Minibinder variants against TsaE

The target was the bacterial tRNA threonylcarbamoyladenosine biosynthesis protein TsaE.

Target sequence: MGRQSASGDRKAVKRFIADEKETRALGAEFGVQLKVGDVVFLYGDLGAGKTTFVRGLLDGLGWEGAVRSPTFTLIQTYDTEPPILHTDLYRVRSWEGLGLEDYMDDHVMLLEWPDRAAGLVPEEEAWQVRIDFAETGRNVEIVRPLRSKSA

Starting binder sequence: QSYAEMAEIVKMLKKDVERLKVLRKEFQPKVDELFRLFDEFERNPGSEKAYEIYYQIMYVIEEINN

This is the structural model for those sequences.
Amino acid sequence: MGRQSASGDRKAVKRFIADEKETRALGAEFGVQLKVGDVVFLYGDLGAGKTTFVRGLLDGLGWEGAVRSPTFTLIQTYDTEPPILHTDLYRVRSWEGLGLEDYMDDHVMLLEWPDRAAGLVPEEEAWQVRIDFAETGRNVEIVRPLRSKSA
Amino acid sequence: QSYAEMAEIVKMLKKDVERLKVLRKEFQPKVDELFRLFDEFERNPGSEKAYEIYYQIMYVIEEINN
């Protein structure tokens, strides 16, 4: 019941990004699509630009304060509209001790290093943002969740 | 955070930093600093010095991510 319309295809947006300024601009463009309850998996190697992308996202939501990588602090929250939780799972064995569940109904959740987020949200129910090095910049792929979350 | 947990993370970081070295030359000064810190960490197992070095490693990683 309710599956008839879905084909299983996920549309991907692919962009080449030449520099940090363009990374931030893409983040801002992306962030305006987000609503409370969305989960975003941010993939990319060290130095690829995941935190720069988040800075742009927050800029686009009107955040004027500092934006710091959460690798060390694990969790950062921002009182934007929608509210944003930014977390980095690189140095933890499991997400299950961090209290992330308490934020899922009230925030958009941005997770760096989501390979360590097994069991939190099915991958197909999250936005997937992949930032990879290219010869002269970055390649960014954005895939939207398969399910509608607006109801 | 135990020394064993930090050592596991340092092993992961060494692999990711080797990839970064190959992928992007502009990070070379920070890559060089990290390899020096990795070596120093491994020479001081289970000590207060190892914890200090781990903190320094994480600071450089944050600079790369910012």
């Amino acid at each position: 019941m309710g599956r008839q319309s879905a084909s299983g295809d996920r549309k991907a947006v692919k962009r080449f990004i030449a520099d940090e300024k363009e990374t931030r601009a893409l983040g801002a463009e992306f962030g305006v699509q987000l609503k409370v309850g969305d989960v975003v998996f941010l993939y990319g190697d060290l130095g690829a630009g995941k935190t720069t992308f988040v800075r742009g996202l927050l800029d686009g939501l009107g955040w004027e304060g500092a934006v710091r990588s959460p690798t060390f602090t694990l969790i950062q929250t921002y009182d934007t509209e929608p509210p944003i939780l930014h977390t980095d799972l690189y140095r933890v064995r499991s997400w299950e001790g961090l209290g992330l569940e308490d934020y899922m109904d009230d925030h958009v959740m941005l997770l760096e290093w989501p390979d360590r987020a097994a069991g939190l949200v099915p991958e197909e129910e999250a936005w997937q943002v992949r930032i990879d090095f290219a010869e002269t910049g970055r390649n960014v792929e954005i895939v939207r969740p398969l399910r509608s979350k607006s109801a | 955070q135990s020394y064993a947990e930090m050592a596991e993370i340092v092993k992961m970081l060494k692999k990711d930093v080797e990839r970064l070295k190959v992928l992007r030359k502009e990070f070379q000064p920070k890559v060089d600093e990290l390899f020096r810190l990795f070596d120093e960490f491994e020479r001081n197992p289970g000590s207060e010095k190892a914890y200090e070095i781990y903190y320094q490693i994480m600071y450089v990683i944050e600079e790369i991510n910012n």

Every structure and every effect on binding described here was computed, not measured.

The first variant edited the binder with Ile9→Arg, Met12→Asn and Ile64→Thr, and its predicted affinity fell sharply relative to the starting design. Ile9 had rested against target Arg91, Met12 against target Tyr90 and Arg116, and Ile64 against target Leu46. The variant could not be placed reliably on the target. Making three hydrophobic contact residues polar or charged plausibly removed too much packing, and the starting design remained the current lead.

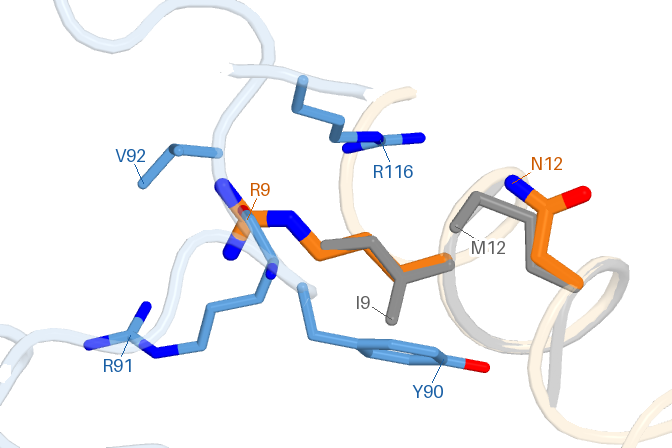
Ile9→Arg and Met12→Asn overlaid on the earlier pose, with old side chains gray, new ones orange, and target Tyr90, Arg91, Val92 and Arg116 blue. These views use one predicted model apiece and draw its polar contacts as dashes; the text follows the consensus of the predictions, so the two can differ.

The Asp16→Ile, Val17→Leu and Ile61→Ala variant was predicted to bind far less strongly. Asp16 had hydrogen-bonded to target Tyr90 and, like Ile61, packed against target Leu46, which Val17 only grazed. No dependable pose emerged. An isoleucine side chain cannot form that hydrogen bond and alanine offers little packing surface, so either loss may have mattered.

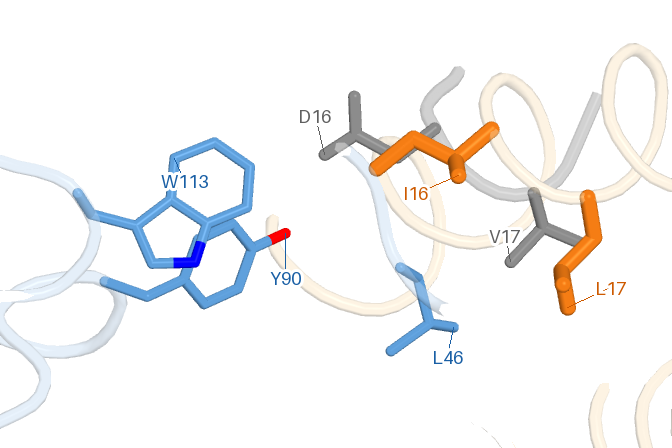
Asp16→Ile and Val17→Leu beside target Leu46, Tyr90 and Trp113.

Met12→Trp, Arg19→Tyr and Asn66→Gln gave a much worse predicted binder, again with an uncertain placement. Arg19 had formed a salt bridge with target Asp45, which neutral tyrosine could not reproduce, and the terminal Asn66 had hydrogen-bonded to target Arg55. Tryptophan may also have been too bulky for methionine's place beside target Tyr90.

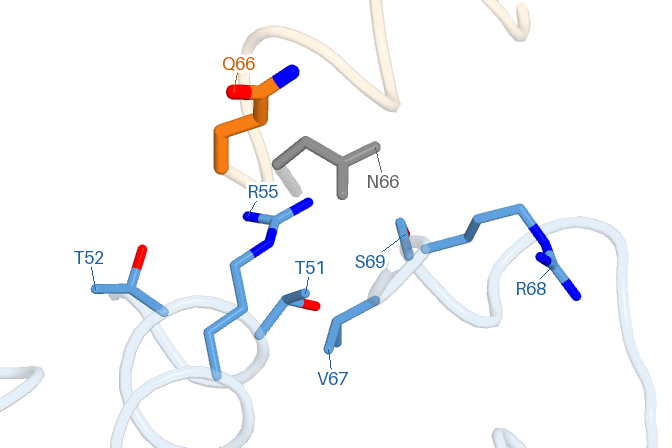
Asn66→Gln near target Thr51, Thr52, Arg55 and Arg68.

Given Met12→Glu, Leu23→His and Ile61→Leu, binding was expected to diminish. Leu61 preserved the packing against target Leu46, but Glu12 only brushed target Tyr90, and His23 lost leucine's hold on target Phe133. Reduced nonpolar contact with these two aromatic rings was a plausible cause.

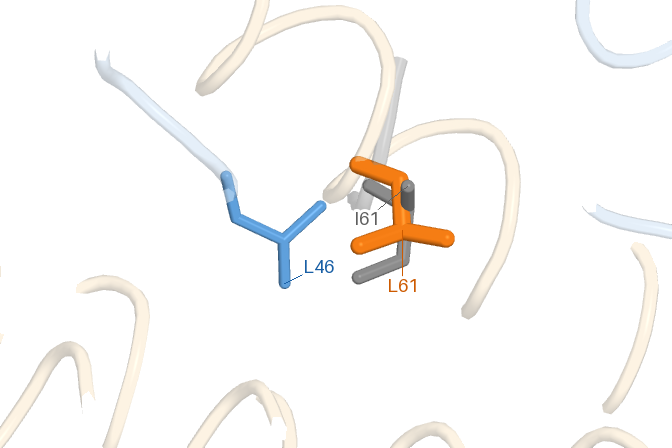
Ile61→Leu beside target Leu46.

Relative to the current lead, the variant with Gln1→Asp, Leu13→Ile and Tyr54→Thr was predicted to bind worse. Gln1's hydrogen bond to target Arg91 disappeared, as did Tyr54's light touch on that residue. Ile13 still lay against target Tyr90 but lacked Leu13's backbone hydrogen bond to it. New packing of binder Met58 on target Arg91 and binder Ile61 on target Tyr90 apparently did not compensate.

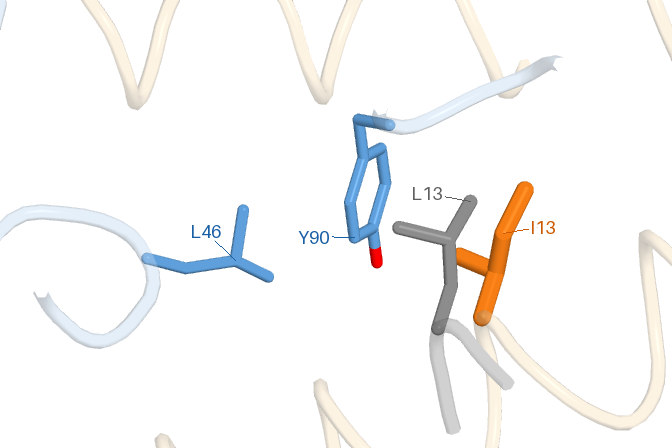
Leu13→Ile beside target Leu46 and Tyr90.

With Met12→Phe, Phe27→His and Asn66→Ile, affinity was expected to decrease. Phe12 stayed against target Tyr90, but His27 gave up phenylalanine's packing on target Gly47 and Phe133. Ile66 exchanged the hydrogen bonds to target Arg55 for a backbone bond to target Thr52. The binder also shifted, with its Leu20 and Arg24 leaving target Phe133 and its Val22 arriving there, so the cost could not be traced to one site.

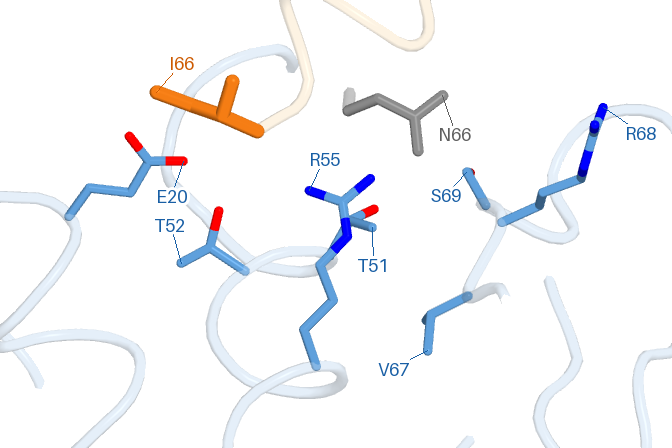
Asn66→Ile near target Thr51, Thr52, Arg55 and Ser69.

For the Met12→Gln, Leu13→Ala and Glu42→Asp variant, predicted affinity rose, and it became the current lead. Gln12 gave up methionine's packing and only grazed target Arg116, Ala13 still met target Tyr90 without the backbone hydrogen bond, and position 42 had no stable target contact either way. Elsewhere, binder Glu5 gained contact with target Arg93 and binder Met58 with target Arg91, while binder Ile61 moved from target Leu46 to Tyr90. Less bulk on the first helix may have let the third settle against the target loop carrying Tyr90.

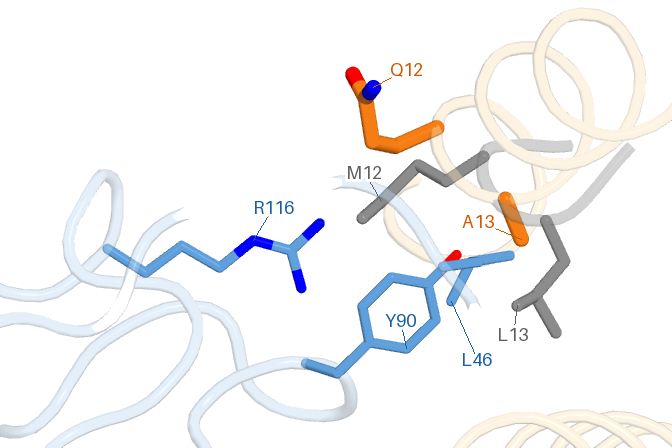
Leu13→Ala and Met12→Gln beside target Leu46, Tyr90 and Arg116.

The Tyr59→Gly and Ile64→Arg variant was computed to bind much less strongly. Tyr59 had made no lasting target contact, whereas Ile64 had packed against target Leu46, and the variant had no trustworthy pose. A charged arginine probably suited that leucine poorly, and the flexibility of glycine may have weakened the third helix.

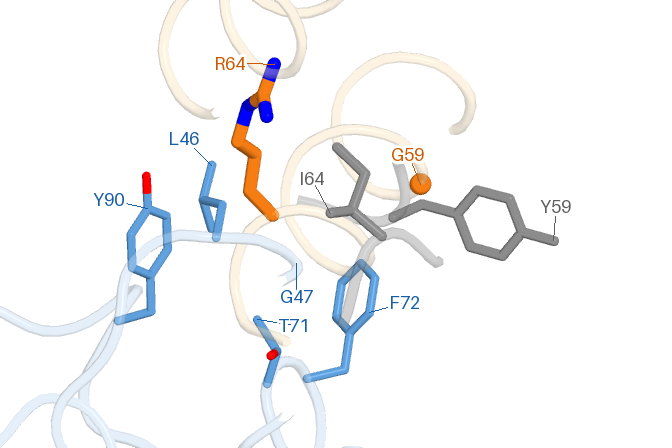
Ile64→Arg and Tyr59→Gly overlaid on the earlier pose, near target Leu46, Gly47, Thr71 and Phe72.

Ala13→Leu, Tyr55→Asp and Glu62→Ser made a far worse predicted binder. Binder Tyr55 had lain against target Phe72, and Glu62 had formed a salt bridge to target Arg68, a hydrogen bond to the Phe72 backbone and packing along that loop. Asp55 and Ser62 made only glancing contacts. Leu13 still met target Tyr90, while binder Ile61 returned to target Leu46. A looser hold on the Phe72 loop may have contributed in this combination.

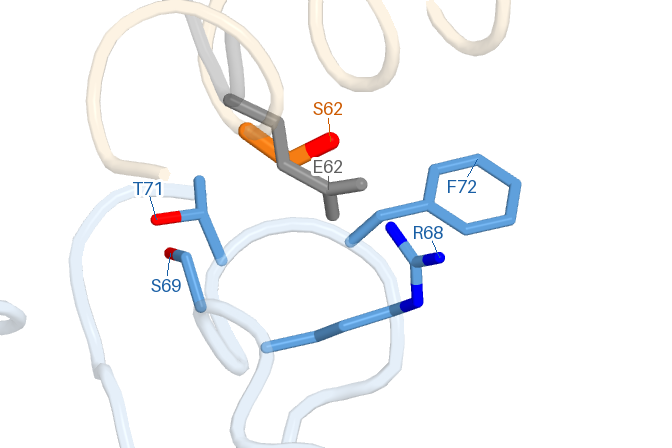
Glu62→Ser beside target Arg68, Ser69, Thr71 and Phe72.

Given Arg24→Ser and Glu62→Ser, binding was expected to improve, and both edits were carried forward. Ser24 kept contact with target Phe133 and lost a hydrogen bond to the backbone of target Ala134, but it removed a positive charge from beside target Arg138, which now paired with binder Glu26. Ser62 retained only the packing on target Thr71, and binder Asn66 lost a hydrogen bond to target Arg55. Relief of repulsion may have outweighed these losses, although neither edit was tested alone. Glu62's wider network was evidently dispensable here.

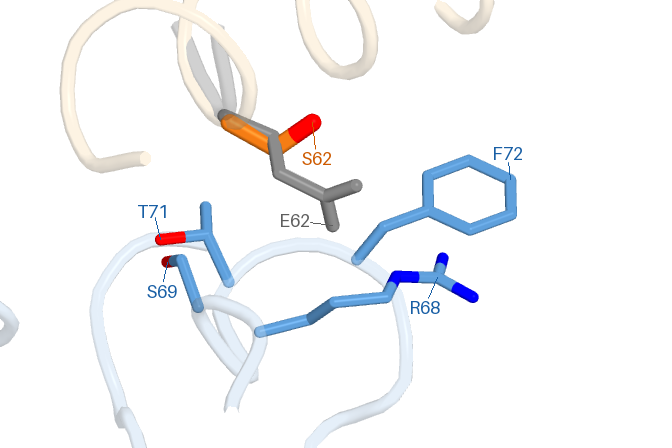
Glu62→Ser with target loop residues Arg68, Ser69, Thr71 and Phe72.

Relative to the current lead, the variant with Glu18→Arg, Glu26→Arg and Glu48→Pro was predicted to bind about the same, and it was not kept. Binder positions 18 and 48 had no persistent target contact before or after. Arg26 replaced the salt bridge to target Arg138 with a like-charge pairing, and binder Leu20 left target Phe133. The level result suggested that this salt bridge was worth little.

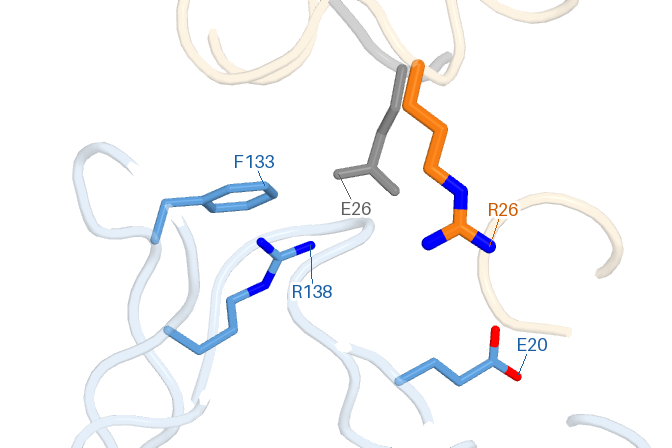
Glu26→Arg near target Glu20, Phe133 and Arg138.

With Gln12→Met, Ala13→Leu and Tyr55→Asp, affinity was expected to stay roughly put, and the current lead stood. Met12 and Leu13 both packed against target Tyr90 and made backbone hydrogen bonds to it, while Asp55 lost contact with target Phe72. Binder Met58 and Ile61 left Tyr90 for target Phe72 and Leu46 respectively, so the two helices seemed to trade access to the ring. Leu13, Asp55 and Ser62 had fared very poorly together earlier, which suggested that their effect depended on binder positions 12, 24 or both.

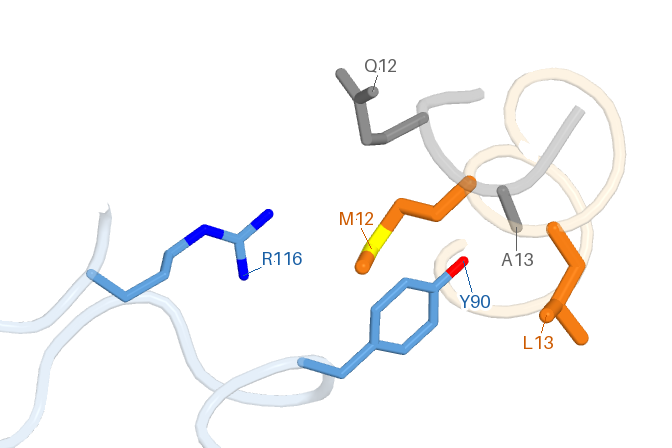
Gln12→Met and Ala13→Leu beside target Tyr90 and Arg116.

For the Glu26→Arg, Tyr55→Asp and Asn65→Ser variant, predicted affinity rose, making it the current lead. The local contacts did not explain this. Arg26 again faced the like charge of target Arg138, Asp55 packed against target Phe72 as tyrosine had, and Ser65 exchanged a hydrogen bond to target Thr71 for faint contacts. Binder Leu20 and Ser24 also left target Phe133. Farther away, binder Gln1 gained hydrogen bonds to the backbone of target Arg91 and Arg93, which may have helped.

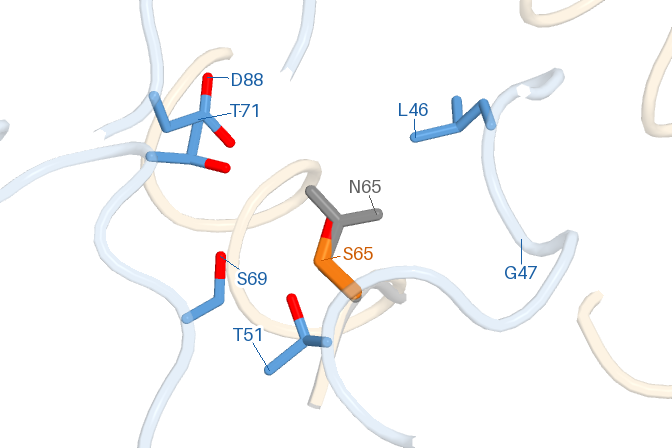
Asn65→Ser near target Leu46, Thr51, Ser69 and Thr71.

The Glu8→Tyr and Ile61→Met variant was predicted to bind less strongly. Tyr8 lay against target Arg93 in place of glutamate's salt bridge, and binder Gln1 lost its bond to that residue's backbone. Met61 reached target Leu46 as well as Tyr90. The lost charge pair was a plausible cost, though the more flexible methionine could also have contributed.

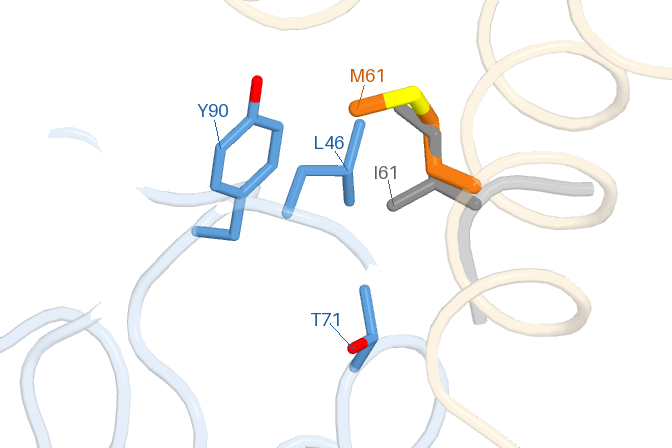
Ile61→Met beside target Leu46, Thr71 and Tyr90.

Leu20→Glu, Ile61→Glu and Glu63→Asp gave a much worse predicted binder that could not be positioned with confidence. Leu20 had packed against target Leu46 and Ile61 against target Tyr90, so the glutamates probably brought charge onto a nonpolar surface, where shedding water is costly. The shorter Asp63 might also have struggled to keep Glu63's salt bridge to target Arg68.

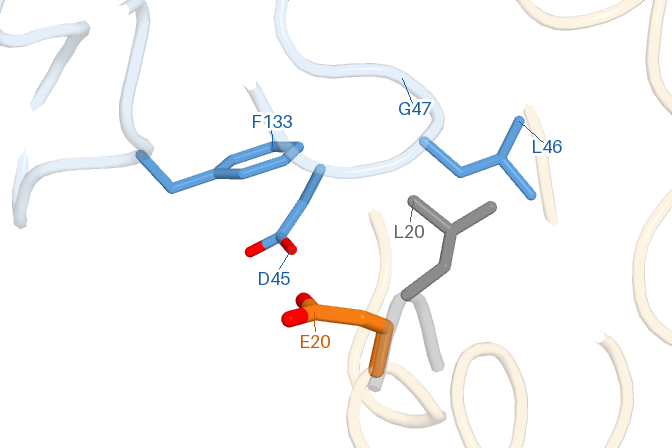
Leu20→Glu overlaid on the earlier pose, near target Asp45, Leu46, Gly47 and Phe133.

Given Gln1→Tyr and Tyr54→Phe, binding was expected to diminish. Tyr1 kept the hydrogen bond to the backbone of target Arg91 and packed against target Val92, but lost the bond to target Arg93. Tyr54 had both packed against Arg91 and bonded to its backbone, whereas Phe54, lacking the hydroxyl, scarcely reached it. Weaker hydrogen bonding to this loop was the likely reason.

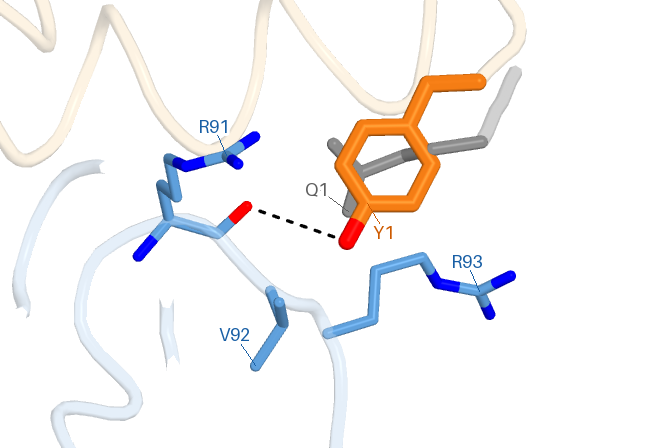
Gln1→Tyr beside target Arg91, Val92 and Arg93.

The best design overall carried Met12→Gln, Leu13→Ala, Arg24→Ser, Glu26→Arg, Glu42→Asp, Tyr55→Asp, Glu62→Ser and Asn65→Ser. It was predicted to bind far better than the starting design, with a confidently modelled interface.

Final binder sequence: QSYAEMAEIVKQAKKDVERLKVLSKRFQPKVDELFRLFDEFDRNPGSEKAYEIYDQIMYVISEISN

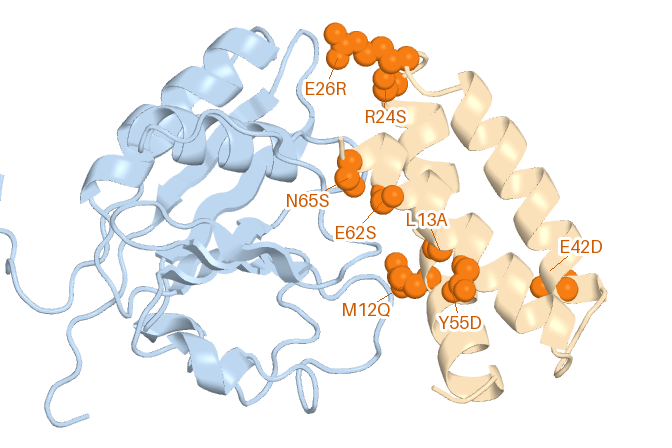
The final complex, with the target pale blue, the binder pale orange and side chains that differ from the start as orange spheres.

The predictions favored a binder that covered the target's Leu46, Gly47, Tyr90 and Phe133 with nonpolar side chains, supplied here by Leu20, Leu23, Phe27, Met58, Ile61 and Ile64, with binder Ile9 resting on target Arg91 to Arg93. Around these they favored keeping matched polar partners. Binder Gln1 and Tyr54 hydrogen-bonded to the backbone of the target's Arg91 loop, binder Asp16 bonded to target Tyr90, and binder Glu8, Arg19 and Glu63 formed salt bridges with target Arg93, Asp45 and Arg68 respectively. Small side chains at binder positions 13, 24, 62 and 65 featured in the improvements, and position 26 tolerated either charge. Since edits always came in groups, these preferences were inferred from combinations.

The predictions argued against polar or charged replacements at binder positions 9, 20, 23, 27, 61 and 64, and against removing the polar groups that held the target's Tyr90 to Arg93 loop. Every variant that replaced binder Ile61 or Ile64 fared worse, so isoleucine remained the favored choice at both.